# Antibody Fv variants against a BrnT family toxin

An arginine on one strand of the target draws in both antibody chains, through backbone hydrogen bonds and a salt bridge. The target is a BrnT family toxin from Actinomycetes. All structures and binding outcomes here are computed, and none has been tested by experiment.

Target sequence: MTWTEESEDHIARHGVTPEEVQEALYTRPRWITPGRGETTLVFAMTDAGRYLLVVIAPAHDGGAYVVTARDLNDSERRTFRRKGR

Starting Fv: VH: QVQLVQSGAEVKKPGSSVKVSCKASGYGIGIYVISWVRQAPGQGLEWIGGIFVLLGKTNYNAKFQGRVTITVDKSTTTAYMELSSLRSEDTAVYFCARNIAGVGTDDDVVWGQGTTVTVSS VL: DIQMTQSPSSLSASVGDRVTITCKASQSIIPTVAWYQQKPGKAPKFLIYAADSRNSGVPDRFSGSGSGTDFTLTISSLQPEDFATYFCLQTLLYPETFGQGTKLEIK

Structure prediction before any mutation:
Amino acid sequence: MTWTEESEDHIARHGVTPEEVQEALYTRPRWITPGRGETTLVFAMTDAGRYLLVVIAPAHDGGAYVVTARDLNDSERRTFRRKGR
Amino acid sequence: QVQLVQSGAEVKKPGSSVKVSCKASGYGIGIYVISWVRQAPGQGLEWIGGIFVLLGKTNYNAKFQGRVTITVDKSTTTAYMELSSLRSEDTAVYFCARNIAGVGTDDDVVWGQGTTVTVSS
Amino acid sequence: DIQMTQSPSSLSASVGDRVTITCKASQSIIPTVAWYQQKPGKAPKFLIYAADSRNSGVPDRFSGSGSGTDFTLTISSLQPEDFATYFCLQTLLYPETFGQGTKLEIK
Repeated sequence: MTWTEESEDHIARHGVTPEEVQEALYTRPRWITPGRGETTLVFAMTDAGRYLLVVIAPAHDGGAYVVTARDLNDSERRTFRRKGR
Repeated sequence: QVQLVQSGAEVKKPGSSVKVSCKASGYGIGIYVISWVRQAPGQGLEWIGGIFVLLGKTNYNAKFQGRVTITVDKSTTTAYMELSSLRSEDTAVYFCARNIAGVGTDDDVVWGQGTTVTVSS
Repeated sequence: DIQMTQSPSSLSASVGDRVTITCKASQSIIPTVAWYQQKPGKAPKFLIYAADSRNSGVPDRFSGSGSGTDFTLTISSLQPEDFATYFCLQTLLYPETFGQGTKLEIK
């Protein structure tokens, strides 16, 4: 995962740490769906039970890049519970 | 905190071009999309296109494809929208907005004040 | 393209009323719907993101809900300053598309 100072600062405003993001990206259940443009939306849950949305995009080097992360709201949690595997 | 300041009003003739600027004050724009939206008099809002600043990737509404170019100068944190081959129906207020890249479902949204473009013979 | 059909197109209500505005998406979407308030001569003001999350500084009388194709904005106790036009916006796919707007007039 590639990070920028802006994305780390932005997720900090949501009270989200890079460790929680990495945990969510590697933990089941997850629901992954295309976002607008070239982004990918990852709906996931941390081991502590925190529901997150993680937005990733392709990096210039062919890897992946964290754009932002935040808590799911009620509507998103309902959708995730229905779709997450 | 962050403000988007747009260039001033423009009066243009049909067939000419207009280039509107949108300068971000404060923080950078790297993780953001700078979007352009217009509103003709008495009408609703219409998305023109946007640029994901970090990747330099543009997306345009097909209605404007071939007439619009959106660019960004990262060193001045200024985005530009150029619309060519202007017609009278391009008369509108043009807004820029900065939002987080990906789904526009984050609280980090800022709008510019708008730029009135009038196209008349 | 995803079309957002907003209703009603205009609405009159009194201070203290509960007001509901709806947007219907032309296909089922995840709840990536935003709501904006716009007063004449001003840029849109961001109210709700992700269907039901309030933006910072937005009074709690504003709430959003919805899933699938049907999304709503509710103002639970209308105040004089809520007199404006309201728009929904879908941001799941390009092109981003706005509803046509609901003009809210206070009697």

Numbering is sequential along each chain and follows no antibody scheme. The arginine, target R36, lies between CDR-H3 and CDR-L3, while CDR-H1 meets target E6 and CDR-L2 meets target N73. Each round mutates the template, meaning the best design so far.

## Round 1: heavy-chain G102E, light-chain A50D

Predicted binding with G102E and A50D worsens sharply. In the template, the backbones of G102 (CDR-H3) and A50 (CDR-L2) hydrogen-bond to target R36 and N73, respectively. The variant cannot be placed reliably. Acidic side chains may crowd these close approaches, but neither mutation can be blamed alone.

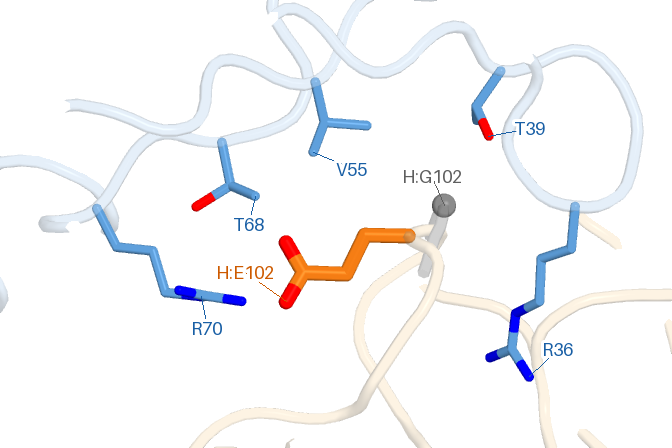
Heavy-chain G102E near target R36, T39 and R70, with the old side chain gray, the new one orange and target residues blue. These views use one predicted model apiece and draw its polar contacts as dashes; some don't hold up in repeat predictions, and the text doesn't count them.

## Round 2: heavy-chain L54I

For modelled binding, L54I makes little difference. Either isomer rests against target Y65 from CDR-H2, so the hydrophobic contact survives. Heavy-chain T105 and D108 lose hydrogen bonds to target R70 and H10 at no evident cost. The template stays.

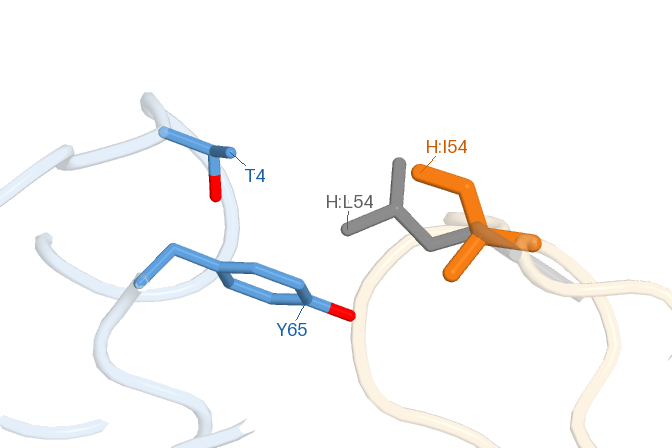
Heavy-chain L54I beside target T4 and Y65.

## Round 3: heavy-chain A101L and V103P

The predicted affinity of the A101L and V103P variant comes out about even with the template. In CDR-H3, A101 only grazes target T39, V55 and V67, whereas leucine settles against T39. Proline keeps valine's contact with target L41, and heavy-chain F52 leaves target A57. The pair is not adopted.

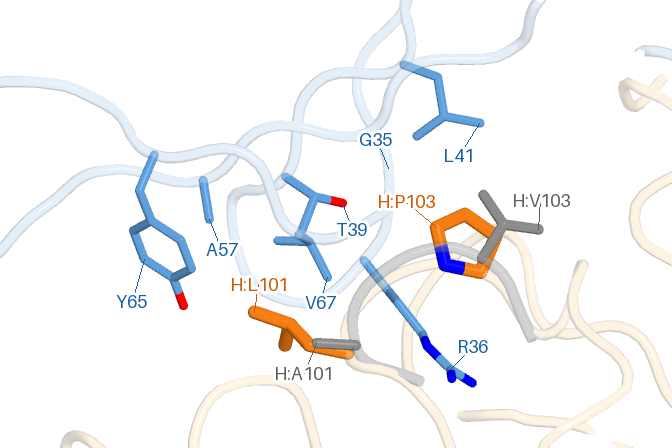
Heavy-chain A101L and V103P among target R36, T39, L41 and V67.

## Round 4: heavy-chain K57R

With K57R, computed affinity falls far below the template's. The CDR-H2 lysine lies against target E38, but the arginine variant yields no trustworthy binding geometry. Charge is conserved, so the broader guanidinium group may be at fault, though there are no contacts to confirm this.

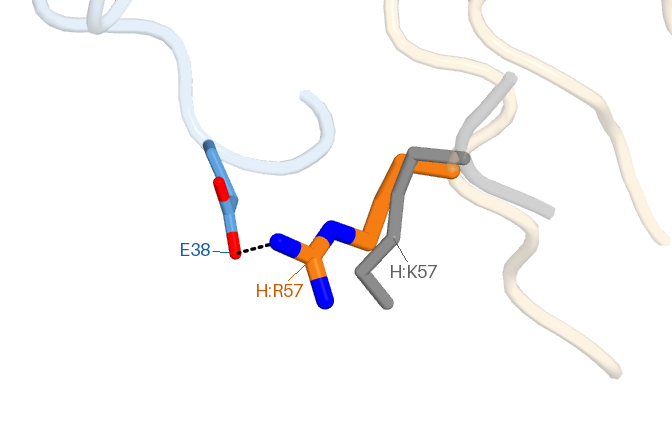
Heavy-chain K57R next to target E38.

## Round 5: heavy-chain V103P

Predicted binding with V103P alone improves. Valine contacts target L41, while proline also fits against G35 and R36. Heavy-chain A101 gains a backbone hydrogen bond to target R36, and heavy-chain L55 meets target E38.

Proline restricts the backbone and may hold CDR-H3 in a shape that suits this strand. By comparison, A101L appears to cancel that benefit in round 3. The V103P variant becomes the template.

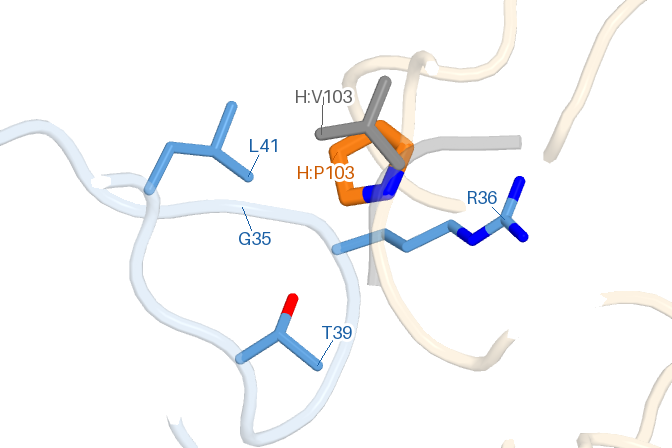
Heavy-chain V103P with target G35, R36, T39 and L41.

## Round 6: light-chain L92F

L92F has little consequence for predicted binding. The CDR-L3 leucine shares a backbone-to-backbone hydrogen bond with target R36, which phenylalanine only brushes. Heavy-chain I100 and A101 also lose their bonds to that arginine, while light-chain T91 gains one, perhaps compensating in part. Leucine stays.

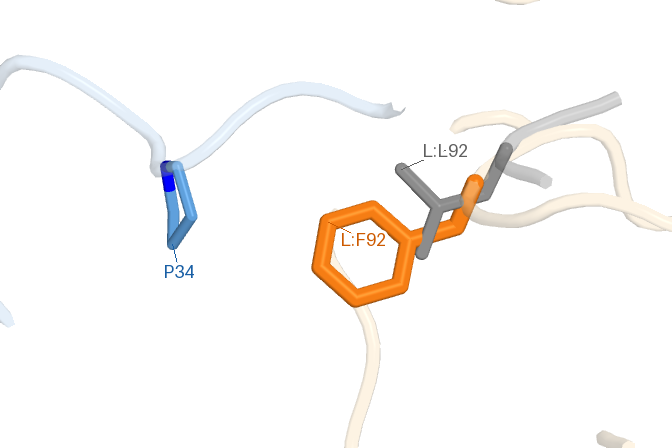
Light-chain L92F near target P34.

## Round 7: light-chain T91D

Set against the template, T91D comes out level in computed affinity. The CDR-L3 threonine hardly reaches target R36, whereas the aspartate forms a backbone hydrogen bond to it. No salt bridge appears, which may explain why the added charge earns nothing. The mutation is set aside.

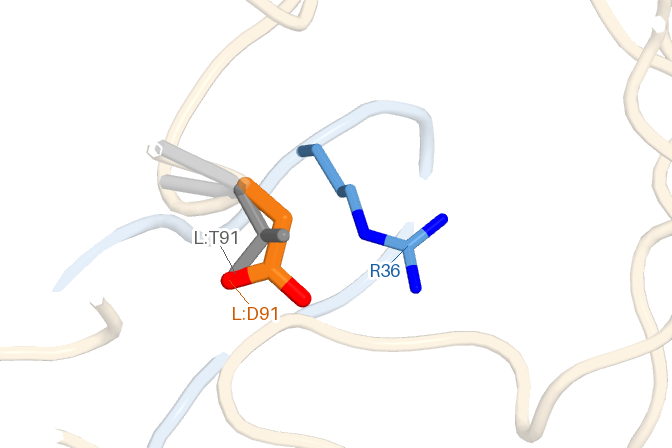
Light-chain T91D beside target R36.

## Round 8: heavy-chain G30L

With G30L, predicted affinity rises above the template's. This CDR-H1 position keeps its backbone hydrogen bond to target E6 and now lays a side chain against the same residue. Covering the glutamate's nonpolar stem plausibly supplies the gain. G30L is carried forward.

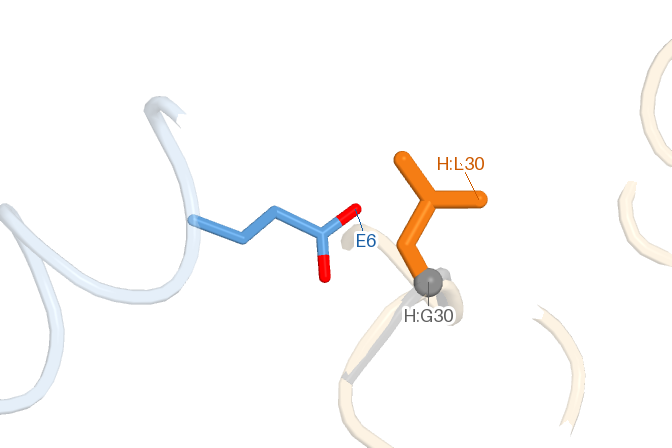
Heavy-chain G30L next to target E6.

## Round 9: light-chain Y94F

Modelled binding with Y94F holds. Both rings sit against target R36 and G37 from CDR-L3, suggesting that the hydroxyl is dispensable. Other contacts shuffle: heavy-chain V33 reaches target R36 as heavy-chain N99 loses its hydrogen bond there. The template keeps tyrosine.

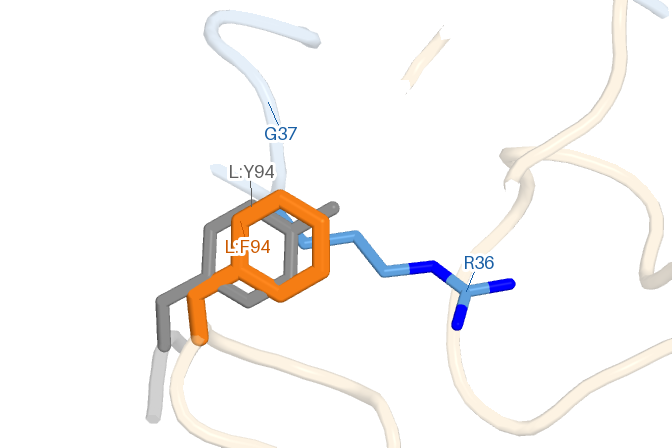
Light-chain Y94F with target R36 and G37.

## Round 10: heavy-chain G102N

G102N is harmful to predicted binding. Asparagine touches target L41 but gives up glycine's backbone hydrogen bond to target R36, and heavy-chain N99 and I100 lose their bonds to the arginine too. The loop probably needs glycine's small size or flexibility, a reading consistent with round 1.

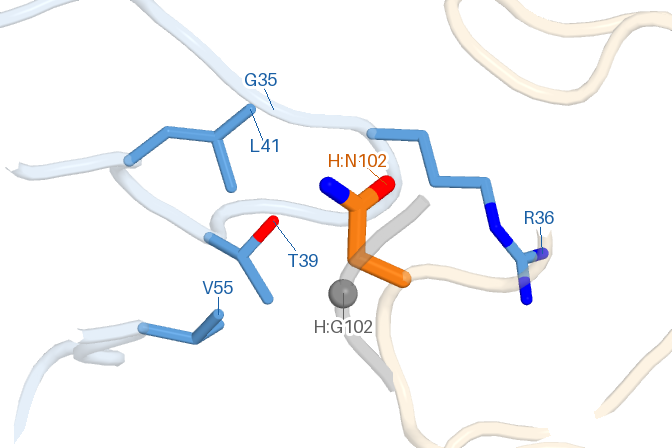
Heavy-chain G102N among target R36, T39 and L41.

## Round 11: heavy-chain I29N and P103Y

The computed affinity of the I29N and P103Y variant comes out far behind the template. N29 contacts and hydrogen-bonds to target E6, replacing isoleucine's backbone bond. Y103 keeps target L41, reaches V55 and bonds to R36, T39 and R70, but loses proline's snug fit against G35 and R36.

Heavy-chain D106 also loses its hydrogen bond to target H10. The new bonds may come at the price of a distorted CDR-H3, although the mutations' effects cannot be separated.

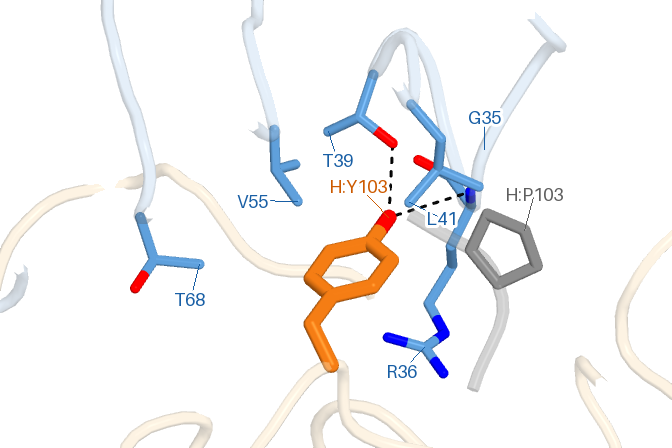
Heavy-chain P103Y near target R36, T39, L41 and V55, with the old binder laid onto the new pose.

## Round 12: light-chain Y49R

With Y49R, expected affinity drops relative to the template. This framework tyrosine skims target R70 and N73. Arginine presses against target R70, bringing positive charges together, so repulsion is a likely cause.

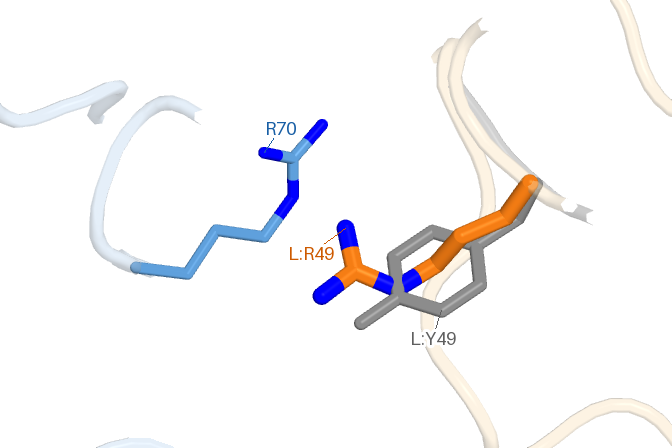
Light-chain Y49R beside target R70.

## Round 13: heavy-chain I29L, light-chain N55A

Predicted binding with I29L and N55A improves. L29 retains the backbone hydrogen bond to target E6, and light-chain position 55, in CDR-L2, makes no lasting target contact in either form. Heavy-chain Y27 and T105 newly lean on target D9 and T68, respectively, hinting at an indirect effect on loop placement. Neither mutation can be credited alone, and both enter the template.

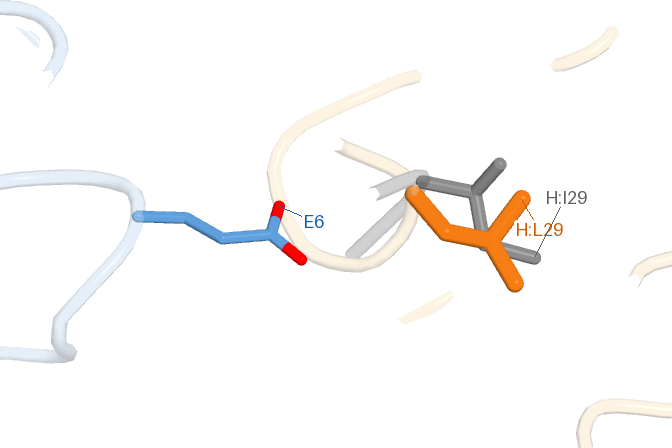
Heavy-chain I29L next to target E6.

## Round 14: heavy-chain L55R

For modelled binding, L55R is very harmful. The CDR-H2 leucine nestles among target E38, P58 and Y65. Arginine adds a salt bridge to E38 and a hydrogen bond to the P58 backbone, but abandons Y65. These polar gains apparently fail to repay the lost hydrophobic contact and the cost of desolvating a charge.

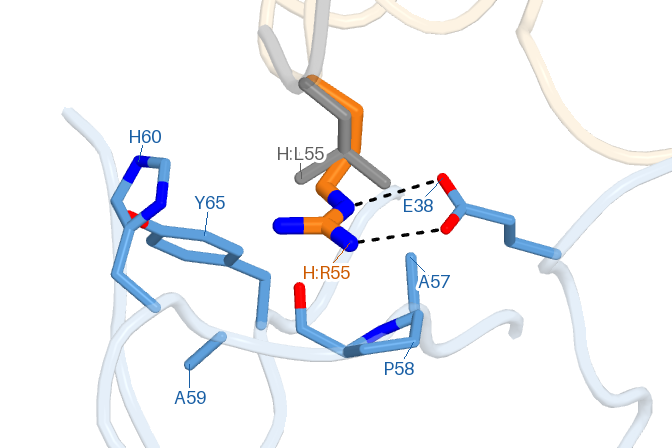
Heavy-chain L55R among target E38, P58 and Y65.

## Round 15: light-chain P31A and L92I

The P31A and L92I variant comes out even with the template in predicted affinity. In CDR-L1, alanine retains only a trace of proline's contact with target S75 and E76. I92 preserves the backbone hydrogen bond to target R36. Both positions seem tolerant of these modest changes, and the template stands.

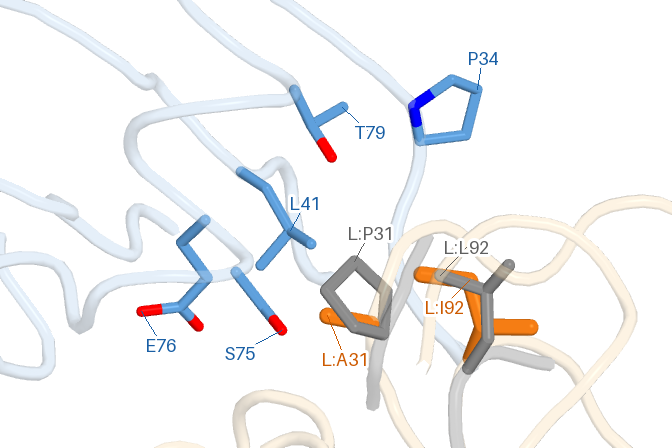
Light-chain L92I and P31A with target P34, S75 and E76.

## Round 16: light-chain P31W and Y94A

With P31W and Y94A, computed affinity decreases steeply. Where proline meets target S75 and E76, tryptophan spreads across target W31, F43, E76 and T79 and hydrogen-bonds to E76. A94 loses the ring's contact with target R36 and G37, and heavy-chain A101 and G104 lose backbone bonds to target R36 and R70. The missing ring, the added bulk or both could be responsible.

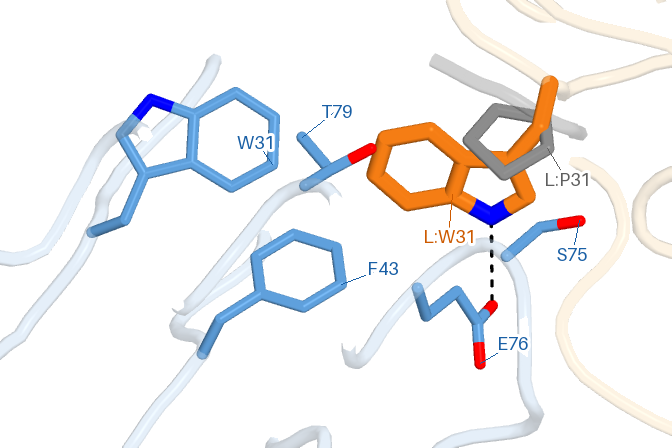
Light-chain P31W among target W31, F43, E76 and T79.

## Round 17: heavy-chain L54K

Predicted binding with L54K worsens greatly. Leucine contacts target T4 and Y65, while lysine keeps only Y65. Heavy-chain Y27 also loses its hold on target E6 and D9. Given that isoleucine is tolerated in round 2, this spot probably prefers a nonpolar side chain to a charge.

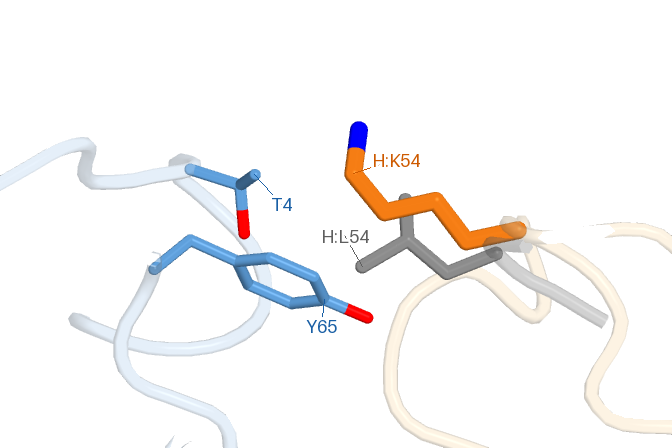
Heavy-chain L54K beside target T4 and Y65.

## Heavy-chain I29L, G30L and V103P with light-chain N55A

The round 13 template is the best design overall, with a confidently modelled interface and predicted binding far better than that of the starting Fv.

Final Fv: VH: QVQLVQSGAEVKKPGSSVKVSCKASGYGLLIYVISWVRQAPGQGLEWIGGIFVLLGKTNYNAKFQGRVTITVDKSTTTAYMELSSLRSEDTAVYFCARNIAGPGTDDDVVWGQGTTVTVSS VL: DIQMTQSPSSLSASVGDRVTITCKASQSIIPTVAWYQQKPGKAPKFLIYAADSRASGVPDRFSGSGSGTDFTLTISSLQPEDFATYFCLQTLLYPETFGQGTKLEIK

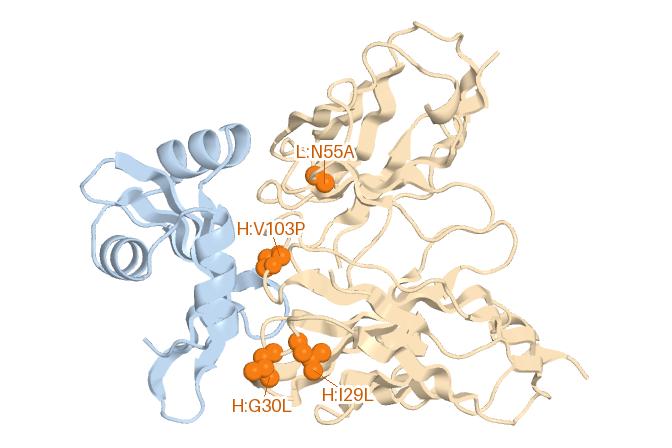
The whole final complex, with the target pale blue, the binder pale orange and side chains that differ from the start as orange spheres.

## What this target wants

The predictions favor a CDR-H3 that offers its backbone to target R36 and R70, with small heavy-chain A101 and G102 followed by rigid P103. Light-chain E96 supplies the arginine's counter-charge, and an aromatic ring at light-chain 94 lies alongside it.

On the target helix, they favor CDR-H1 backbone bonds to E6, reinforced by leucine at heavy-chain 30. Aliphatic residues at heavy-chain 54 and 55 suit the patch around target Y65. Heavy-chain D106 and D108 engage target H10, R13 and H14, and light-chain D52 and S53 bond to target N73, though none of these is varied here.

The predictions disfavor replacing heavy-chain G102, placing positive charge at heavy-chain 54 or 55 or opposite target R70, and exchanging heavy-chain K57 for arginine. Extra hydrogen bonds or salt bridges appear to be a poor trade when they cost loop fit or hydrophobic contact.